# Recognizing a HicA toxin with a nanobody

This site on a HicA family toxin, from a type II toxin-antitoxin system of *Deinococcus*, posed a mixed chemical problem. Helices bearing nonpolar side chains lay beside an acidic, glycine-rich tail, and any polar group buried there would need a partner to replace water. All structures and binding outcomes described here were computed, not measured.

Target sequence: MNRKAKLIAELLAFPTSMDFSDVQRVLEQHGFELRKVSGSHAIFTDGHLTLSIPTISGRVVKRTYLIQIAQALGLGGENE

Starting nanobody: EVQLVESGGGLVQPGGSLRLSCAASGGTSRIYRMGWFRQAPGKEREFVAAISTRVDITAYADSVKGRFTISADNSKNTAYLQMNSLKPEDTAVYYCAKPNSRGGIDWGQGTLVTVSS

Here is the predicted structure of the unmutated complex.
Amino acid sequence: MNRKAKLIAELLAFPTSMDFSDVQRVLEQHGFELRKVSGSHAIFTDGHLTLSIPTISGRVVKRTYLIQIAQALGLGGENE
Amino acid sequence: EVQLVESGGGLVQPGGSLRLSCAASGGTSRIYRMGWFRQAPGKEREFVAAISTRVDITAYADSVKGRFTISADNSKNTAYLQMNSLKPEDTAVYYCAKPNSRGGIDWGQGTLVTVSS
Repeated sequence: MNRKAKLIAELLAFPTSMDFSDVQRVLEQHGFELRKVSGSHAIFTDGHLTLSIPTISGRVVKRTYLIQIAQALGLGGENE
Repeated sequence: EVQLVESGGGLVQPGGSLRLSCAASGGTSRIYRMGWFRQAPGKEREFVAAISTRVDITAYADSVKGRFTISADNSKNTAYLQMNSLKPEDTAVYYCAKPNSRGGIDWGQGTLVTVSS
């Protein structure tokens, strides 16, 4: 299994949290770039959509935001 | 509002099999991402399996890999969990799960699986 598919499978498992570096990698694999960090939020954009992602001390992203990220990346959800 | 209804639970001997179903109803959109969790008495609810039919990726807890298979029928908004080679430690209430638009998880009512000789 390649790294992209492994990270997506981890995201799909409804984790309580993921390391920010893994979230950043998933986002970059989907065309997003980190534009800045504003307080505890990391700001990503792909040129069309901007995501403001809360972190805990810049290290982890909690489940509620992981669910929203997965939906924004088109991995499936109620409003896909 | 989407409602999740599990079925297929029951009493089975070790080594046996069960097939769980989870039907999602009440929404206007198809559901492309569903999962299963379980909760044994005195334990925290734990992840079992998940599927995204949008990207055809499945995920499993290590404790069930090779024994459990998740599948889905998008046209029926239904997910299935085929449970083979059941062990007493698989005894739990099994819950269907889906993500919601508020960044949370919508849960079904649960279906009890008891594996005992």

Numbering is sequential along each chain, and residues belong to the binder unless assigned to the target. Of the three binding loops, CDR1 initially reached the tail, CDR2 covered target Leu12 and Leu75, and CDR3 lay against target Phe14.

## Step 1. Positions 99, 103 and 106

The edits were Pro99 to Gln, Gly103 to Tyr and Asp106 to His. Pro99 had touched target Phe14, the Gly103 backbone had hydrogen-bonded to target Thr64, and Asp106 had sat near target Glu78.

With these edits, the predicted hold on the target loosened greatly, and the starting nanobody remained the working design. No reliable pose emerged. Any relief of charge repulsion was perhaps outweighed by replacing proline and glycine, which often shape loops.

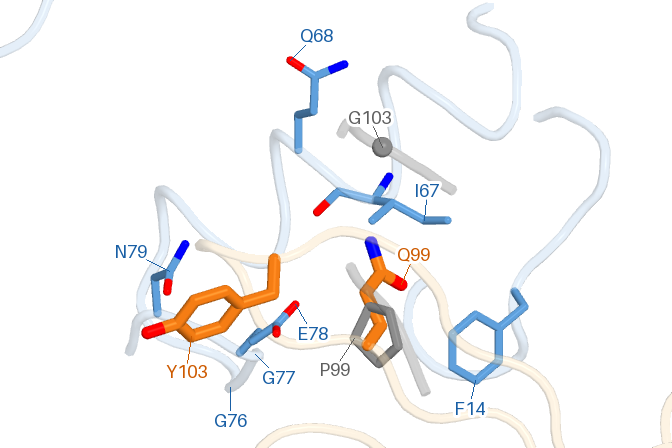
Pro99 to Gln and Gly103 to Tyr are overlaid on the earlier pose, with old side chains gray, new ones orange, and target residues including Phe14 and Gln68 blue. Each close-up shows one of several predicted models, with close polar atoms joined by dashes; only those that persist from model to model count as bonds in the text.

## Step 2. Positions 29 and 30

Ser29 to Arg and Arg30 to Thr replaced residues that had only grazed the tail around target Glu78.

Predicted affinity turned out higher, and this became the working design. Arg29 lay against target Glu80, while Thr30 made no lasting contact. Shifting the arginine may have brought it within better reach of the acidic tail.

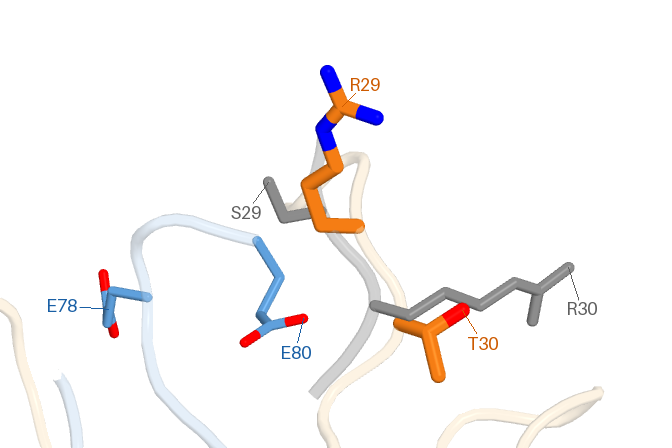
Ser29 to Arg and Arg30 to Thr appear with target Glu78 and Glu80.

## Step 3. Positions 100, 101 and 105

Asn100 to Ser accompanied Ser101 to Asn and Ile105 to Tyr. Asn100 had made only glancing contacts, whereas Ser101 had touched target Glu78, and Ile105 target Phe14 and Arg63.

Introduced into this binder, the edits were a large setback for predicted binding and were dropped. The pose was uncertain, leaving crowding by tyrosine a conjecture.

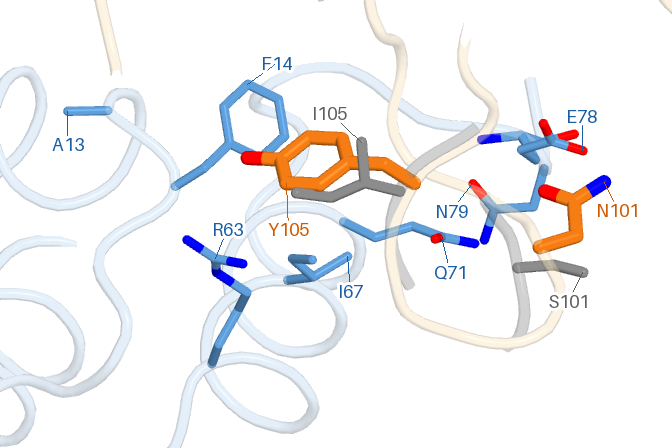
Ile105 to Tyr and Ser101 to Asn are overlaid on the earlier pose near target Phe14, Arg63 and Glu78.

## Step 4. Positions 29, 33 and 52

This step combined Arg29 to Leu, Arg33 to Leu and Ser52 to Asp. Arg29 had touched target Glu80. Arg33 and Ser52 had flanked target Leu12, hydrogen-bonding to the target backbone at Leu11 and Leu75, respectively.

The variant was flagged as probably far looser in the prediction and was set aside. It could not be placed reliably, perhaps because both side-chain hydrogen-bond donors were gone.

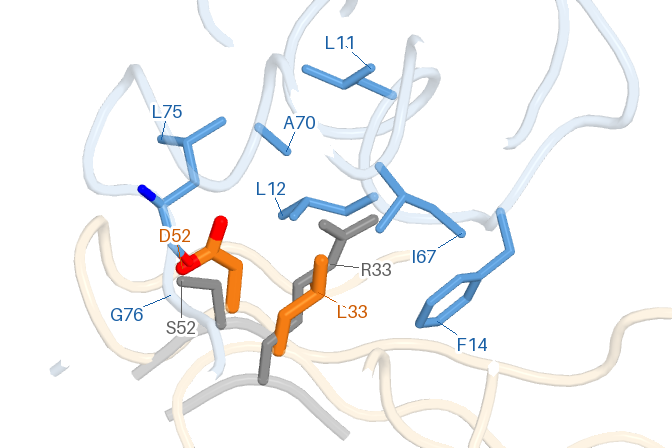
Arg33 to Leu and Ser52 to Asp are overlaid on the earlier pose near target Leu11, Leu12 and Leu75.

## Step 5. Positions 101 and 105

Ser101 to Asn and Ile105 to Thr revisited the residues facing target Glu78, Phe14 and Arg63.

Computed affinity decreased sharply relative to the working design, which was retained. No dependable pose was found. As in step 3, either Asn101 or the loss of nonpolar Ile105 could have been responsible.

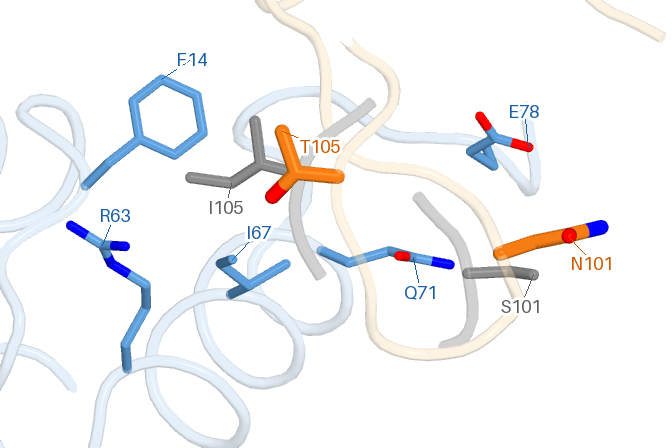
Ile105 to Thr and Ser101 to Asn are overlaid on the earlier pose near target Phe14 and Glu78.

## Step 6. Positions 57 and 102

Ile57 to Phe was paired with Arg102 to Tyr. Ile57 had nestled against target Ala5, Ile8, Ala9 and Leu12, while Arg102 had brushed target Thr64 and Gln68.

Modelled association was strongly disfavored, and neither edit was kept. Tyr102 stayed peripheral, Phe57 no longer reached target Ala5, and Arg33 lost its hydrogen bond to target Leu11. The larger ring may have shifted the binder on the helix.

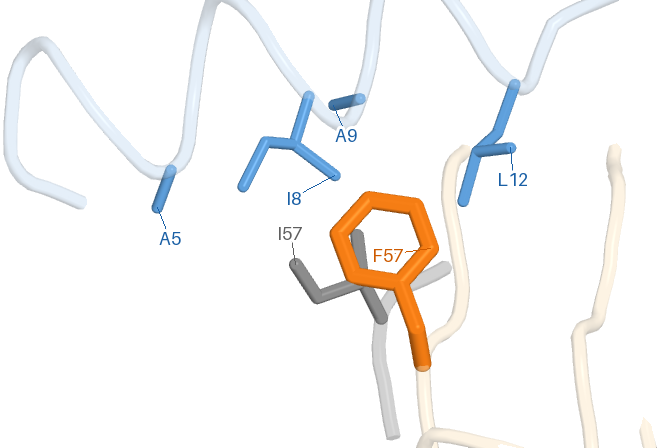
Ile57 to Phe appears with target Ala5, Ile8, Ala9 and Leu12.

## Step 7. Positions 29, 105 and 106

Arg29 to Tyr, Ile105 to Tyr and Asp106 to Asn altered the neighbors of target Glu80, Phe14 and Glu78, respectively.

The predicted hold loosened greatly, and the edits were discarded. No trustworthy pose explained why, although every variant lacking Ile105 had now fared poorly.

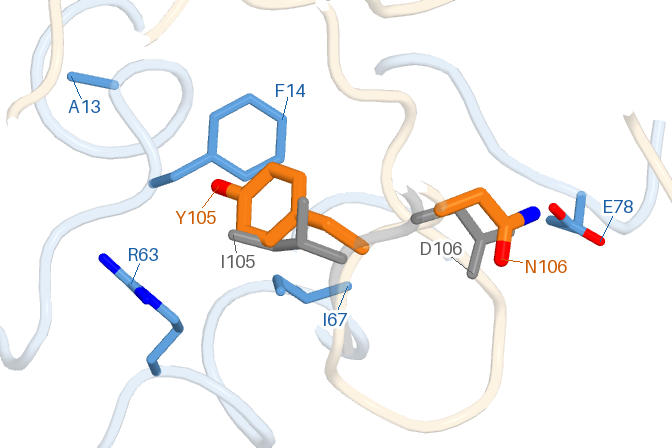
Ile105 to Tyr and Asp106 to Asn are overlaid on the earlier pose near target Phe14 and Glu78.

## Step 8. Positions 30, 33 and 55

The edits were Thr30 to Arg, Arg33 to Tyr and Val55 to Ile. Thr30 had lacked a steady partner, Arg33 had engaged target Leu11, Leu12, Phe14 and Gly76, and Val55 had touched target Leu75.

Predicted affinity turned out higher, and all three were carried forward. Tyr33 kept the packing but hydrogen-bonded to the target backbone at Leu12 instead of Leu11, and Ile55 also reached target Ile8. Main-chain hydrogen bonds joined Tyr32 and Tyr33 to target Gly76, and Arg30 to target Glu78. This pairing plausibly outweighed the lost contacts, including the salt bridge from Arg54 to target Glu80.

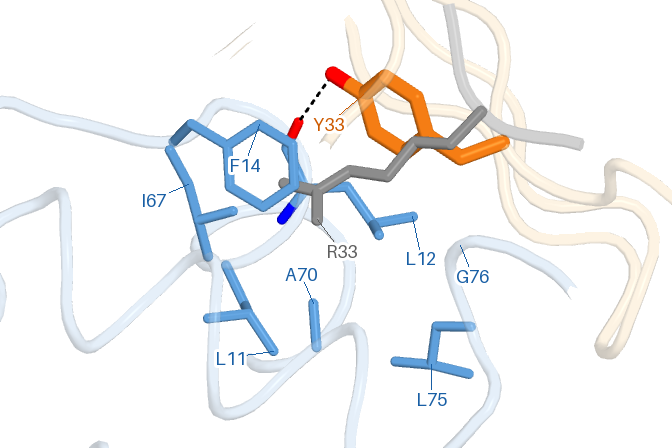
Arg33 to Tyr appears with target Leu11, Leu12, Phe14 and Gly76.

## Step 9. Positions 32, 58 and 103

Tyr32 to Pro came with Thr58 to Ile and Gly103 to Asp. The Tyr32 and Gly103 backbones had hydrogen-bonded to target Gly76 and Thr64, respectively, while Thr58 had skimmed target Met1 and Ala9.

The combination was a major setback for computed binding and was dropped. Its pose was unresolved, but proline lacks an amide hydrogen and may have disrupted pairing with the tail.

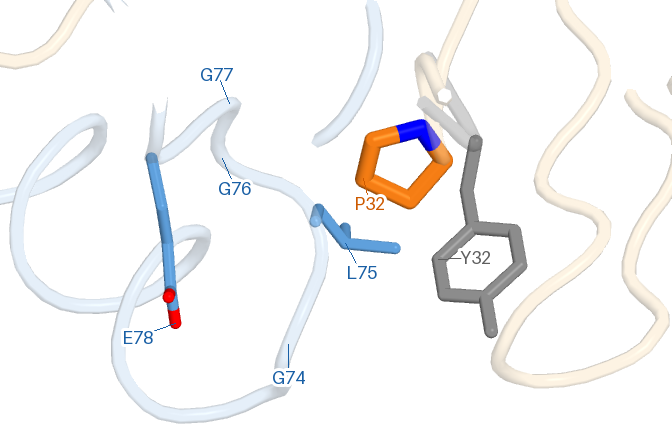
Tyr32 to Pro appears with target Gly76, Gly77 and Glu78.

## Step 10. Positions 34, 103 and 104

This step made Met34 to Arg, Gly103 to Met and Gly104 to Ser. Met34 had no stable target contact, Gly103 had its hydrogen bond to target Thr64, and Gly104 had grazed target Ile67.

The prediction flagged this variant as probably tighter, and it became the working design. Met103 kept the hydrogen bond and spread across target Thr64, Tyr65 and Gln68, while Arg34 and Ser104 added no contacts. Elsewhere, Arg30 gained a salt bridge to target Glu78, and Ala50 met target Leu12. Methionine's added packing was a likely contributor, though it was never tested alone.

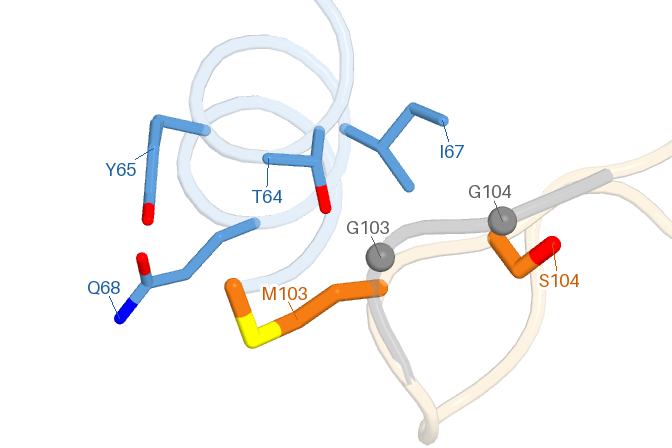
Gly103 to Met and Gly104 to Ser appear with target Thr64, Tyr65, Ile67 and Gln68.

## Step 11. Positions 29, 52 and 104

The edits were Arg29 to Tyr, Ser52 to Asp and Ser104 to Gly. Arg29 had spanned target Glu78 to Glu80, Ser52 had hydrogen-bonded to target Leu75, and Ser104 had brushed target Ile67.

Predicted association was strongly disfavored relative to the working design, which stood. Tyr29 shifted toward target Gly77, Asp52 lacked serine's hydrogen bond, and Arg30 lost its salt bridge. Despite new contacts elsewhere, a carboxylate probably suited the space between target Leu12 and Leu75 poorly.

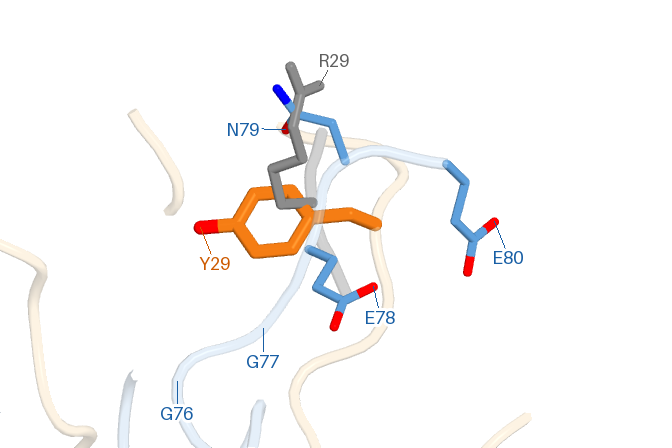
Arg29 to Tyr appears with target Gly76 through Glu80.

## Step 12. Positions 29 and 33

Arg29 to Lys and Tyr33 to Leu replaced side chains hydrogen-bonded to the target backbone at Asn79 and Leu12, respectively.

The modelled hold loosened greatly, and both edits were dropped. No clear pose emerged, but leucine could not have supplied tyrosine's side-chain hydrogen bond.

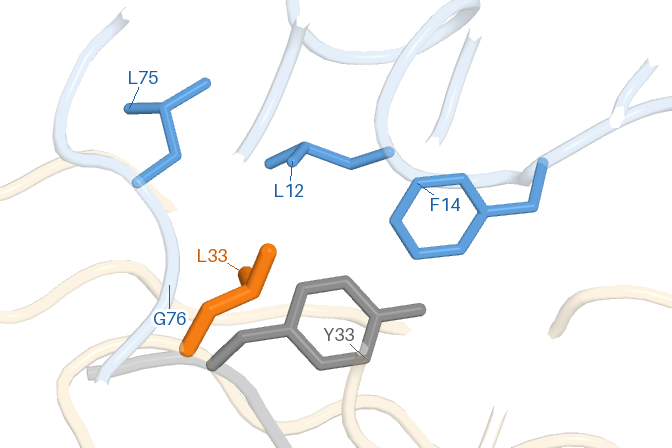
Tyr33 to Leu appears with target Leu12, Phe14 and Gly76.

## Step 13. Positions 29, 33 and 103

Arg29 to Ser, Tyr33 to Arg and Met103 to Gly restored starting residues opposite the target's tail, Leu12 and Thr64, respectively.

Computed affinity turned out much lower, and the reversions were rejected. Gly103 kept only its backbone hydrogen bond, Arg33 packed without hydrogen bonds, and Arg30 lost its main-chain pairing with target Glu78. Recovered contacts with target Phe14 apparently did not compensate.

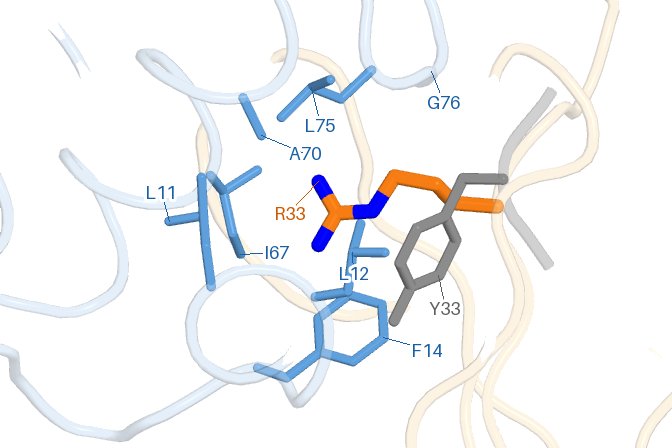
Tyr33 to Arg appears with target Leu12, Phe14, Leu75 and Gly76.

## Step 14. Positions 30, 32 and 33

Arg30 to Pro, Tyr32 to Pro and Tyr33 to Leu changed the residues paired with the target backbone at Glu78 and Gly76.

Together they were a severe setback for predicted binding and were discarded. The pose was indeterminate, though two prolines would plausibly prevent that pairing.

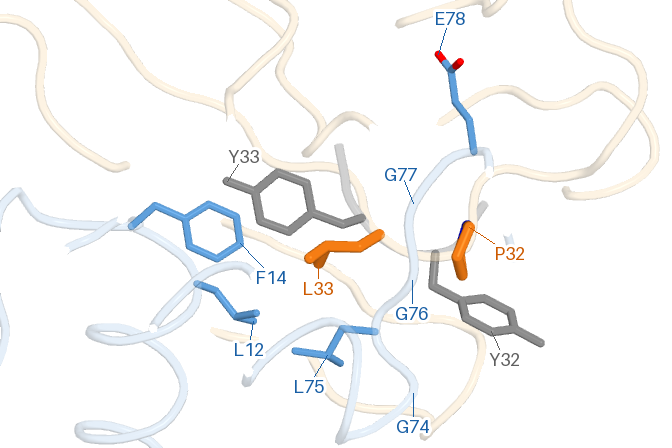
Tyr33 to Leu and Tyr32 to Pro appear with target Leu12, Gly76 and Glu78.

## Step 15. Positions 33, 52 and 55

Tyr33 to Met, Ser52 to Gly and Ile55 to Thr altered side chains that together covered target Ile8, Leu12, Phe14 and Leu75.

The variant was flagged as probably much looser in the model and was not kept. It had no reliable pose, possibly reflecting lost hydrogen bonds and thinner coverage of this nonpolar patch.

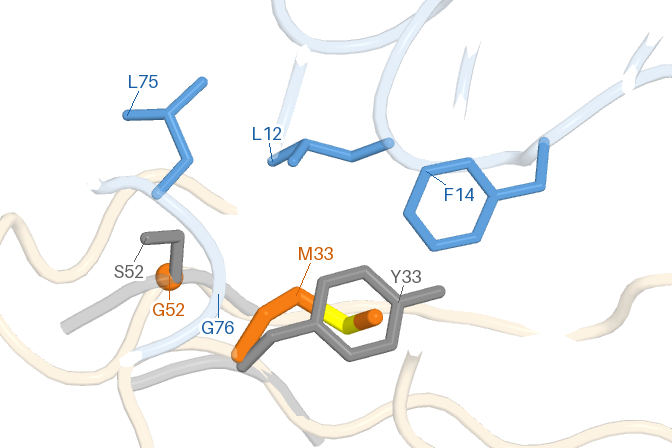
Tyr33 to Met and Ser52 to Gly are overlaid on the earlier pose near target Leu12 and Leu75.

## Step 16. Positions 50 and 52

Ala50 to Ile and Ser52 to Gly replaced two small residues resting on target Leu12.

Predicted affinity decreased steeply, leaving the working design unchanged. Without a credible pose, crowding by isoleucine and loss of the serine hydroxyl both remained possible causes.

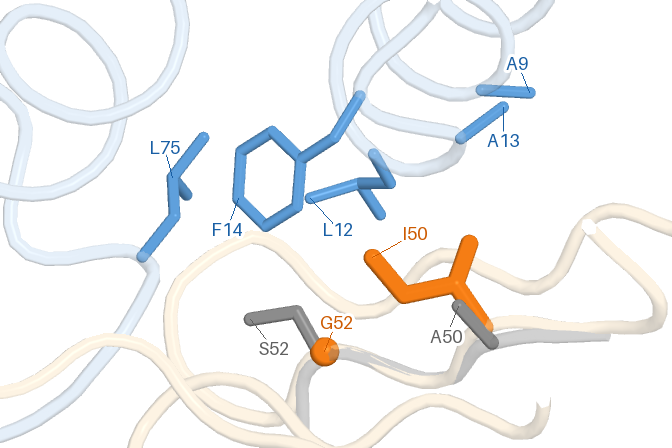
Ala50 to Ile and Ser52 to Gly are overlaid on the earlier pose near target Leu12, Ala13 and Leu75.

## Step 17. Positions 29, 59 and 104

The edits were Arg29 to Lys, Ala59 to Asn and Ser104 to Tyr. Arg29 had followed the tail, Ala59 had touched target Ala9, and Ser104 had skimmed target Ile67.

Computed association was strongly disfavored, and the edits were dropped. Asn59 gained a hydrogen bond to target Ala9 and Tyr104 remained marginal, but Lys29 touched only target Glu78, and Ser52 left target Leu12. Positive charge alone may not have replaced arginine's reach and hydrogen bonding.

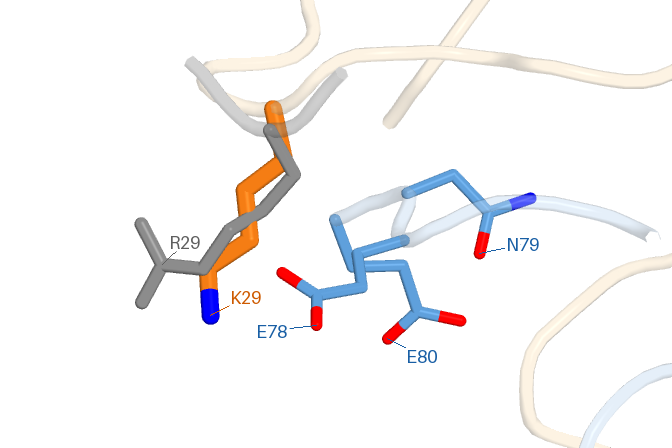
Arg29 to Lys appears with target Glu78, Asn79 and Glu80.

## What the predictions favored

The best design came from step 10 and was predicted to bind far better than the start. Its net edits were Ser29 to Arg, Arg33 to Tyr, Met34 to Arg, Val55 to Ile, Gly103 to Met and Gly104 to Ser.

Final sequence: EVQLVESGGGLVQPGGSLRLSCAASGGTRRIYYRGWFRQAPGKEREFVAAISTRIDITAYADSVKGRFTISADNSKNTAYLQMNSLKPEDTAVYYCAKPNSRMSIDWGQGTLVTVSS

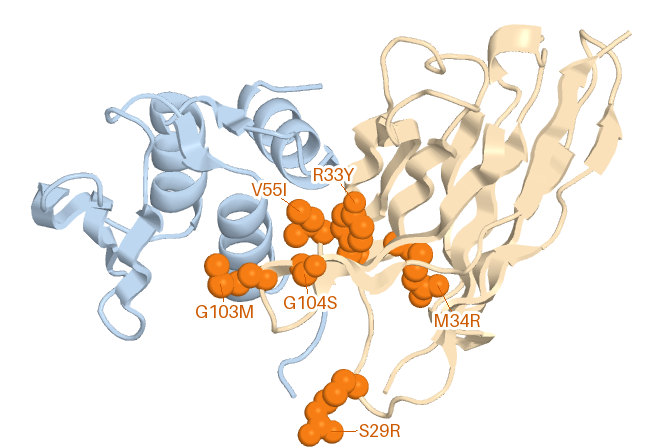
The final complex shows the target pale blue, the binder pale orange, and side chains differing from the start as orange spheres.

Because edits always came in groups, preferences at single positions remained inferences. Along the acidic tail, the predictions favored arginines at 29 and 30, with the backbone at 30, 32 and 33 free to pair with the target's. Around target Leu12 and Leu75, they favored an aromatic hydrogen-bond donor at 33, small Ala50, a hydroxyl at 52, and branched aliphatic side chains at 55 and 57. Against the target helix bearing Thr64 and Ile67, they favored flexible, nonpolar Met103 alongside Ile105.

They disfavored combinations that put proline at 30 or 32, leucine or methionine at 33, aspartate or glycine at 52, extra bulk at 50 or 57, or tyrosine or threonine at 105.